User: The target is a PAS/PAC domain from Propionibacteriaceae: MEHAELLSRTVDQAGDAIVVIDREGLVRAWNRKAEELFGHKGADMLGEPLTAMIPERLRAPHDKGFKAAMDSGHLASDGRARRTKALRPDGSTVYVTMTFAVVTDAEGQALGSVAVAREWVRDA

The starting binder is a nanobody: QVQLVETGGGLVQPGGSLRLSCAASGFTFRINRMGWARQVPGKGLEWVSYIKVNVITAYQSSVKGRFTISRDNAKSTVYLQMNSLKPEDTAVYYCARVDLKYPSGKEFPYMNYWGQGTQVTVSS

Backbone model:
């Protein structure tokens, strides 16, 4: 099995939702758990802006934070899990525990970001 | 400032064809969804077609199979090829920048910006 194939299958089959967006904010990865958690099919999301799942009032703050992260190569959250909410296609919301990381090249220039998420469970 | 300029309207006989063009400026065209709406005489504004960033398309049922939306990111231009035109297609056609929303759990193309429109008249 090729190294790249194993990594691709690992992302797709990981136990949590994984979403990758490039520097322009376009979706580059949307694994099986992301389909289950957020309700959007990968085929519909790949190559699309992420805005469909971000409540409208949160889009401007998200875009501002994302641009800052792409410009700096760093993320203020520093990988800490955060509770947030996302919109599903049926108009419902889902609360998730989510971490973010900026993906950089060898020179430290941002290539995009990765989000890892699972359903948030109160007092589990 | 966002500008959308429609061209290509005119008078055509039933069964004829027209190609509408929409030149866009004032925003990053290639990462935005685009679409067409029409104002039919005596009726409200209705969406006709839209095209996503990943080039997935959607059509109202009344035009599906007869109309084709496309985009050229190098020219910042969206097109509507209209074939097998019917008198019912008589309308002012507007180019629009599209935001997708899910008001009842179904994808709906909300139009944030639109042009001055171009008249299409289908008559003997």
């Amino acid at each position: 099995m090729e190294h790249a194939e194993l990594l691709s299958r690992t992302v797709d089959q990981a136990g949590d939702a994984i979403v990758v967006i490039d520097r322009e904010g376009l979706v580059r990865a949307w694994n099986r758990k992301a389909e289950e958690l957020f309700g959007h099919k990968g085929a519909d999301m790949l190559g699309e802006p992420l805005t469909a799942m971000i409540p409208e009032r949160l889009r401007a703050p998200h875009d501002k934070g994302f641009k800052a992260a792409m410009d700096s190569g760093h993320l203020a959250s520093d990988g800490r899990a955060r509770r947030t909410k996302a919109l599903r296609p049926d108009g419902s919301t889902v609360y998730v525990t989510m971490t973010f990381a900026v993906v950089t090249d060898a020179e430290g220039q941002a290539l995009g970001s990765v989000a890892v998420a699972r359903e948030w469970v109160r007092d589990a | 400032q966002v500008q959308l300029v429609e061209t290509g309207g005119g008078l055509v006989q039933p069964g004829g064809s027209l190609r509408l063009s929409c030149a866009a400026s004032g925003f990053t065209f290639r990462i935005n969804r685009m679409g067409w709406a029409r104002q039919v005489p005596g009726k409200g504004l209705e969406w006709v077609s839209y095209i996503k960033v990943n080039v997935i398309t959607a059509y109202q049922s009344s035009v599906k199979g007869r109309f084709t939306i496309s985009r050229d990111n190098a020219k910042s231009t969206v097109y509507l090829q209209m074939n097998s035109l019917k008198p019912e297609d008589t309308a002012v056609y507007y180019c629009a920048r599209v935001d997708l929303k899910y008001p009842s759990g179904k994808e709906f193309p909300y139009m944030n910006y639109w042009g001055q429109g171009t008249q299409v008249t289908v008559s003997s």

How does it sit on the target?

Reply: All structures and outcomes here are computed predictions, untested by experiment. Numbering is sequential along each chain, without an antibody scheme.

In the binder's CDR1, Arg30 and Arg33 form salt bridges with target Glu24 and Glu48, and Ile31 rests against target Leu26. In CDR2, Lys52, Val53 and Asn54 gather around target Glu48. In CDR3, Asp99 and Lys101 pair with target Arg59 and Glu56, while Tyr102 lies against target His40 and Pro89. This design is the reference until a mutant outranks it.

User: What does the binder substitution I31G do to the contact with target Leu26?

Reply: The mutant is far inferior by the score and has no reliable pose. Glycine probably leaves the nonpolar leucine uncovered and loosens the loop.

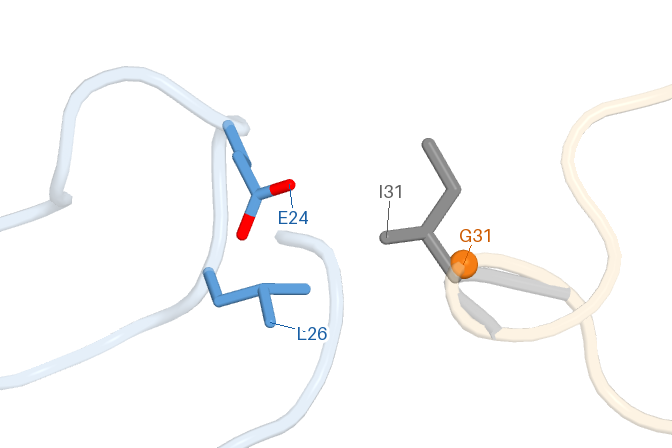
I31G is overlaid on the earlier pose, with the old side chain gray, the new residue orange, and target Glu24 and Leu26 blue. The close-ups each come from a single predicted structure, whose polar contacts are dashed; the text counts only contacts that most of the models share.

User: And K101H, at the lysine that pairs with target Glu56?

Reply: It is inferior by the score, and its placement is uncertain. Histidine is shorter and mostly neutral, so it probably cannot sustain the salt bridge.

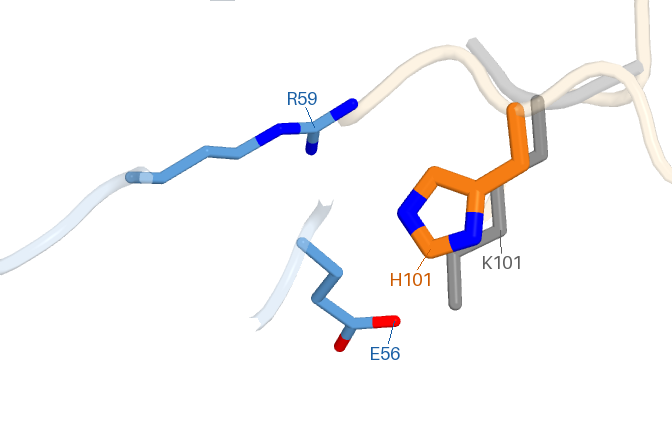
K101H is shown with target Glu56 and Arg59.

User: What about I31L/V55G? Ile31 touches target Leu26, while Val55 has no lasting contact.

Reply: This mutant is superior by the score and becomes the reference. Leu31 lies against both Leu26 and Glu24 of the target, and Gly55 stays out of contact. Leucine's shape may suit the patch better, though the two effects cannot be separated.

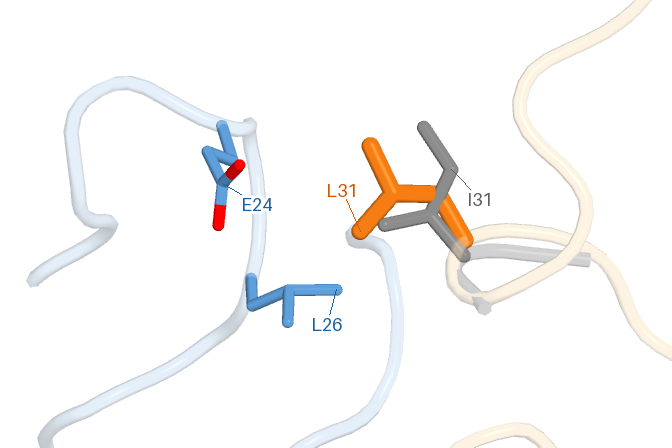
I31L is shown with target Glu24 and Leu26.

User: How does I56R/S104G/F108I/Y110Q fare? Only Ile56 reaches the target, grazing Ala43 and Asp44.

Reply: It is superior by the score, so all four substitutions carry forward. Arg56 forms a salt bridge with target Asp44, Gly104 brushes target Asp90 and Gly91, and the other two make no steady contact.

Elsewhere, binder Arg33 gains a hydrogen bond to target Thr51, Leu100 a backbone hydrogen bond to target Arg59, and Lys101 packing against target Glu56. Binder Tyr102 leaves target His40 and Pro89. CDR3 seems to settle differently, but no single substitution can take the credit.

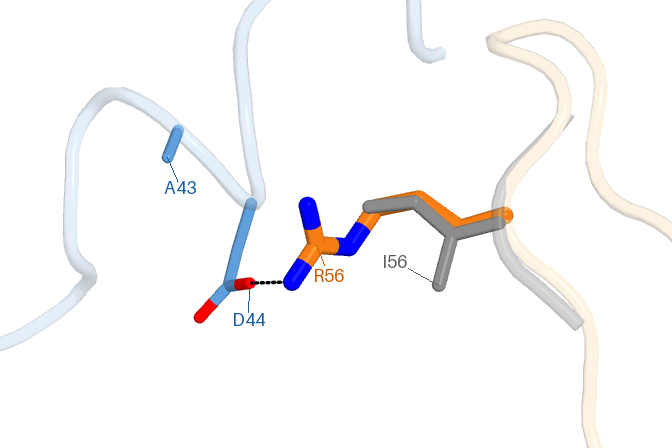
I56R appears beside target Ala43 and Asp44.

User: And G104R/K106E? Gly104 skims target Asp90 and Gly91, and Lys106 has no regular partner.

Reply: By the score, the pair is inferior. Arg104 only grazes target Asp90, without a salt bridge, and Glu106 grazes target Pro89. Such light contacts may not repay the loss of glycine's flexibility.

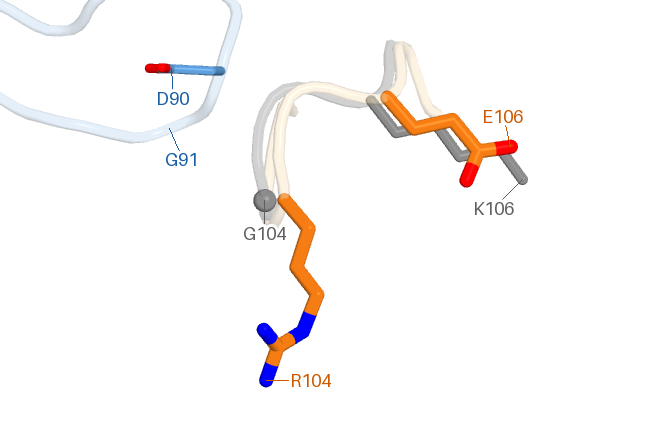
G104R/K106E is shown with target Asp90 and Gly91.

User: Binder Arg30 has a salt bridge to target Glu24. What happens with R30H?

Reply: The mutant is inferior by the score. His30 still hydrogen-bonds to that glutamate, but the charge pairing is gone, which probably accounts for the drop.

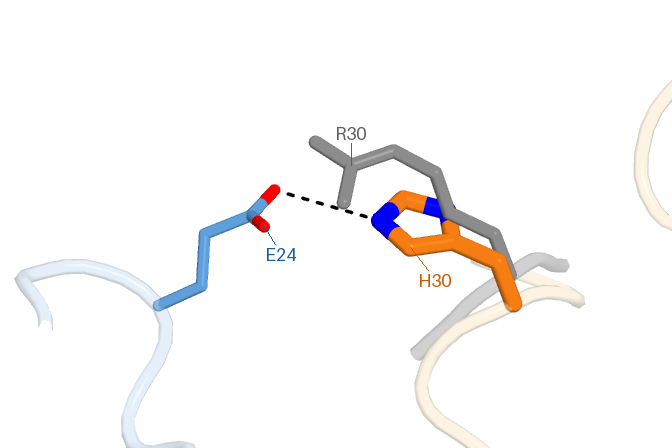
R30H appears next to target Glu24.

User: What about V53K? Val53 sits against target Leu26 and Pro49, with a backbone hydrogen bond to Glu48.

Reply: It is far inferior by the score, with no dependable pose. The likely problem is a long, charged side chain forced between two nonpolar residues.

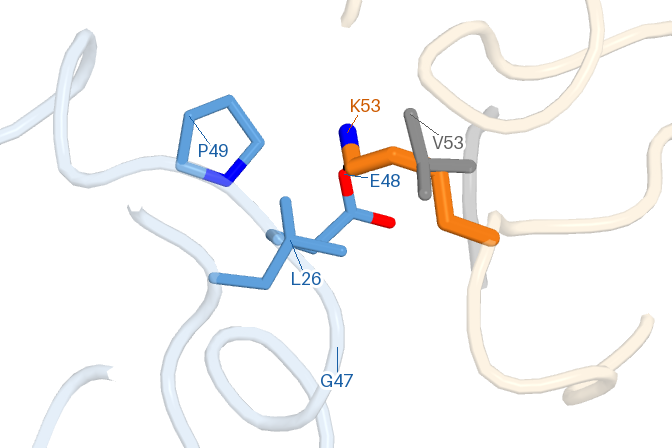
V53K is shown among target Leu26, Gly47, Glu48 and Pro49.

User: And R30K, again at the arginine paired with target Glu24?

Reply: This is inferior by the score. Lys30 keeps the salt bridge, while binder Lys101 loses its packing against target Glu56. Charge alone seems insufficient at position 30, where arginine's reach and forked tip may fit better.

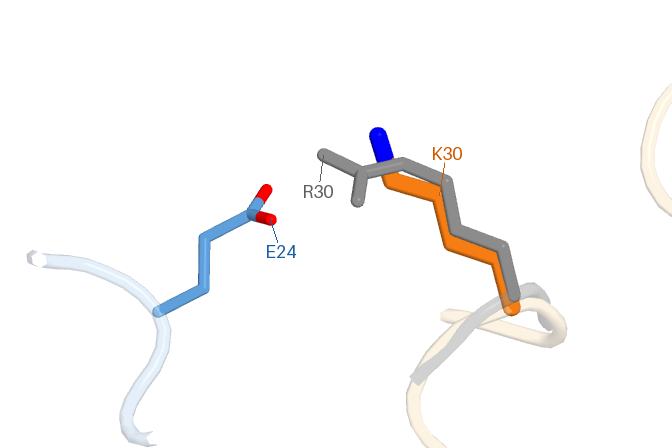
R30K is drawn with target Glu24.

User: How about K52R/K101G/P103V/N112D? Lys52 leans on target Glu48, and Lys101 pairs with target Glu56 near the like-charged Arg59. The others have no steady contact.

Reply: The combination is far inferior by the score. Arg52 keeps its packing and adds a hydrogen bond to the backbone of target Asp44, but Gly101 loses contact. The hydrogen bonds to target Thr51 and Arg59 disappear, and binder Tyr102 shifts from target Ala52 to Pro89. Losing Lys101 is a plausible cause, though it is not isolated.

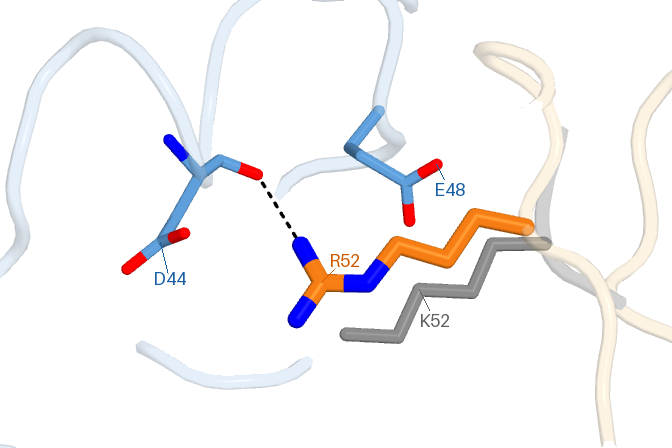
K52R is shown with target Asp44 and Glu48.

User: What does N54I do? Asn54 hydrogen-bonds to the backbone of target Leu46, lies against Gly47 and Glu48, and has a backbone hydrogen bond with the latter.

Reply: By the score it is far inferior, and the binder cannot be placed with confidence. Isoleucine lacks the amide that bonds to the target's backbone, and its branching may crowd this loop.

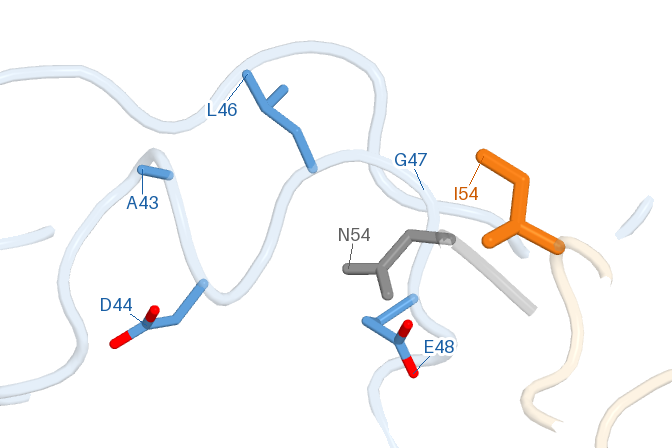
N54I appears with target Ala43, Asp44, Leu46, Gly47 and Glu48.

User: Binder Gly105 lightly touches target Pro89, Asp90 and Gly91. What about G105R?

Reply: It is far inferior by the score. Arg105 presses against target Pro89 and Asp90 and forms a salt bridge with the latter. However, binder Tyr102 returns to target His40 and Pro89, and the hydrogen bonds to target Thr51 and Arg59 vanish, along with the packing against Glu56. A side chain here probably displaces CDR3, costing more than the new bridge offers.

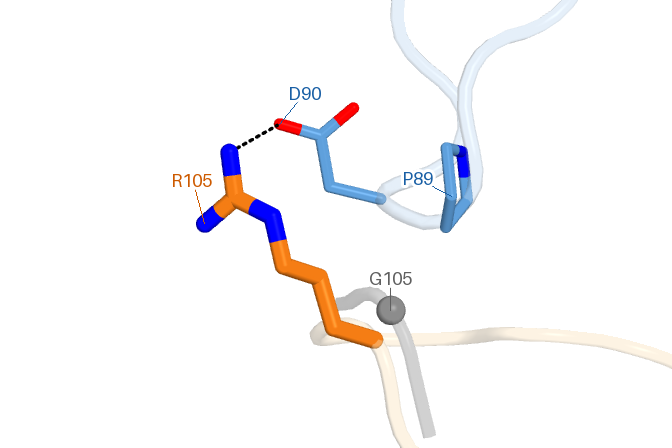
G105R is shown with target Pro89 and Asp90, the old binder overlaid on the new pose.

User: And L31V/G105S? Leu31 covers target Glu24 and Leu26, and Gly105 skims the loop around target Asp90.

Reply: This mutant is far inferior by the score and lacks a trustworthy pose. Valine may be too short, or serine may disturb CDR3; the pair does not distinguish these.

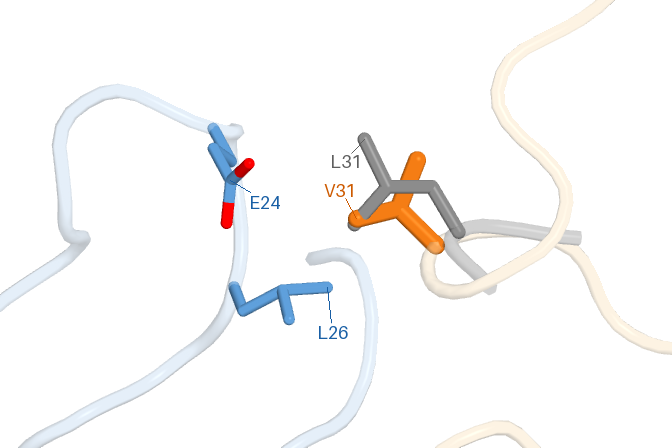
L31V is drawn with target Glu24 and Leu26.

User: What about R33G? Arg33 pairs with target Glu48, rests on Pro49 and hydrogen-bonds to Thr51.

Reply: It is far inferior by the score, and no clear pose emerges. Glycine can supply none of those interactions, which suggests that this arginine is an anchor.

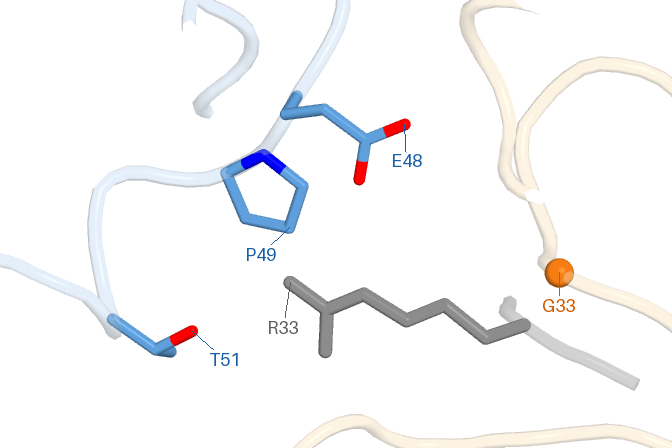
R33G is shown with target Glu48, Pro49 and Thr51.

User: Binder Arg56 has a salt bridge to target Asp44. How does R56I fare?

Reply: It is superior by the score and becomes the reference. The restored isoleucine merely grazes target Ala43 and Asp44, so the contacts do not explain the gain. Perhaps a peripheral salt bridge fails to repay the cost of immobilizing and desolvating arginine. The earlier fourfold mutant probably owes its advantage to one or more of its CDR3 substitutions.

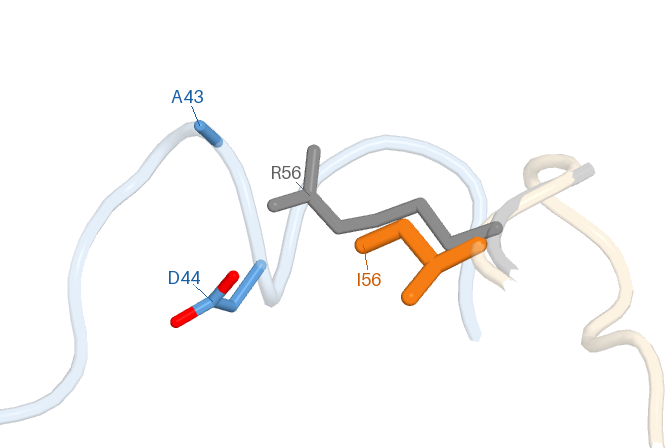
R56I appears beside target Ala43 and Asp44.

User: And D99G, at the aspartate paired with target Arg59?

Reply: By the score, that is far inferior, with no reliable placement. It removes the arginine's counter-charge, which may also help binder Lys101 sit nearby.

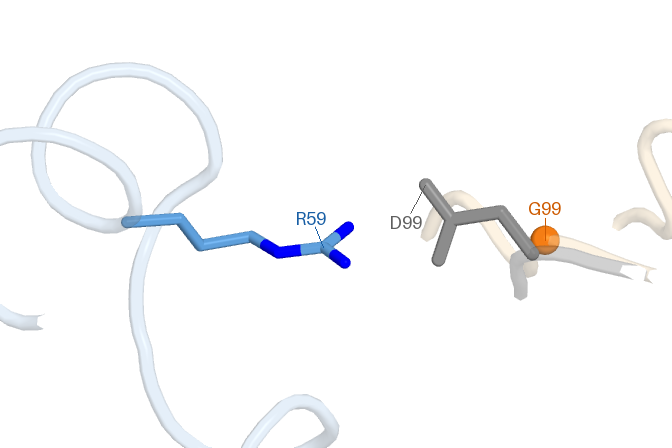
D99G is overlaid on the earlier pose, beside target Arg59.

User: What does G105S do alone, where the glycine brushes target Pro89, Asp90 and Gly91?

Reply: It is far inferior by the score, and its pose is uncertain. With both serine and arginine faring poorly, the position probably needs glycine's small size or backbone freedom. This could also explain L31V/G105S, leaving valine's effect unknown.

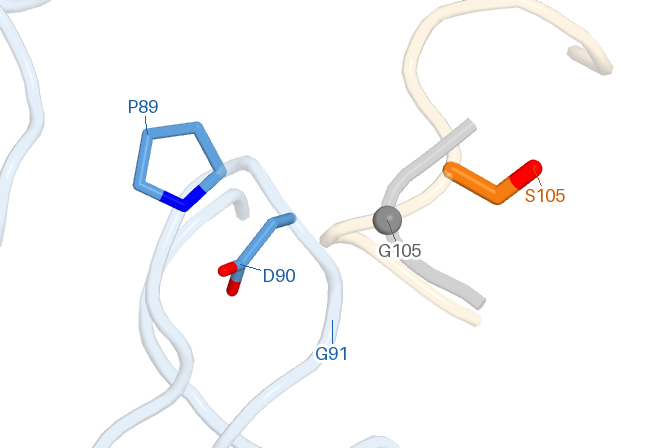
G105S is overlaid on the earlier pose, near target Pro89, Asp90 and Gly91.

User: How about R30K/D99F/K101R/Y102L? The first three positions pair with target Glu24, Arg59 and Glu56, and Tyr102 rests on target Thr51 and Ala52.

Reply: The mutant is far inferior by the score and has no dependable pose. Given the results for R30K and D99G, positions 30 and 99 are likely contributors. K101R and Y102L cannot be judged separately.

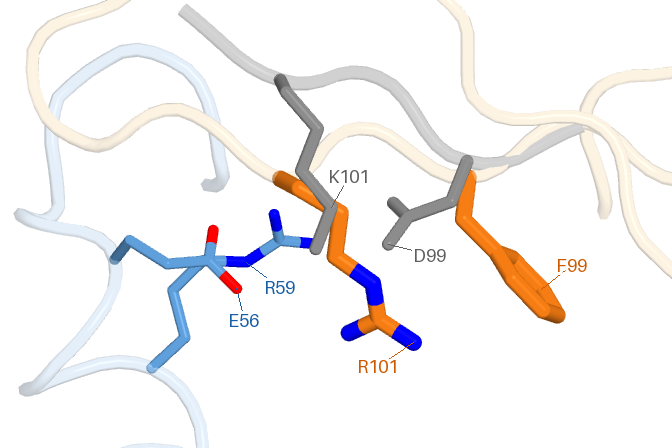
D99F/K101R is overlaid on the earlier pose, with target Glu56 and Arg59.

User: And Y102F, at that tyrosine against target Thr51 and Ala52?

Reply: It is far inferior by the score. Phe102 lies against target Ala52 and Pro89, binder Arg33 comes off target Pro49, and binder Leu100 loses its backbone hydrogen bond to target Arg59. The hydroxyl may help position the loop, although it shows no hydrogen bond to the target.

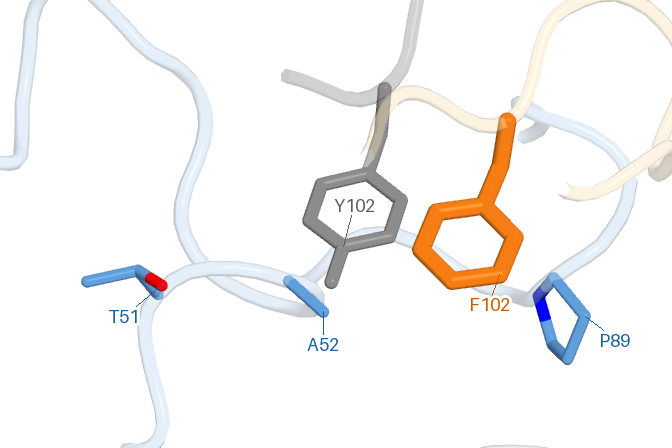
Y102F is shown with target Thr51, Ala52 and Pro89.

User: Which design ranks highest overall?

Reply: The one carrying I31L/V55G/S104G/F108I/Y110Q, which is far superior to the start by the score and has a confidently predicted interface: QVQLVETGGGLVQPGGSLRLSCAASGFTFRLNRMGWARQVPGKGLEWVSYIKVNGITAYQSSVKGRFTISRDNAKSTVYLQMNSLKPEDTAVYYCARVDLKYPGGKEIPQMNYWGQGTQVTVSS

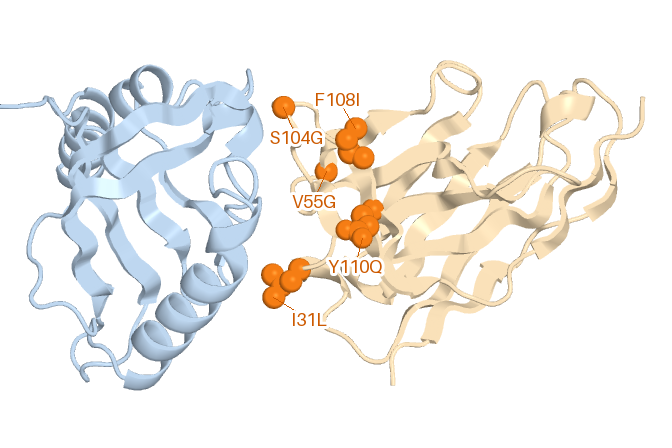
The whole complex shows the target in pale blue and the binder in pale orange, with side chains that differ from the start as orange spheres.

User: What does this target want from a binder?

Reply: The predictions favor matched charges around a small nonpolar patch. Binder Arg30, Arg33 and Lys101 meet target Glu24, Glu48 and Glu56, and binder Asp99 meets target Arg59. Target Leu26 and Pro49 suit aliphatic side chains, supplied by binder Leu31 and Val53. Binder Asn54 offers a small amide to the target's backbone, with Lys52 packed alongside. In CDR3, the predictions prefer tyrosine at 102, against target Thr51 and Ala52, and glycine at 105.

They disfavor trimming contact residues to glycine, putting lysine into the nonpolar patch, and even the conservative swaps R30K and Y102F. Extra salt bridges from binder positions 56 and 105 bring no predicted benefit, so the favored course is to preserve the central contacts and the loop shape that appears to support them.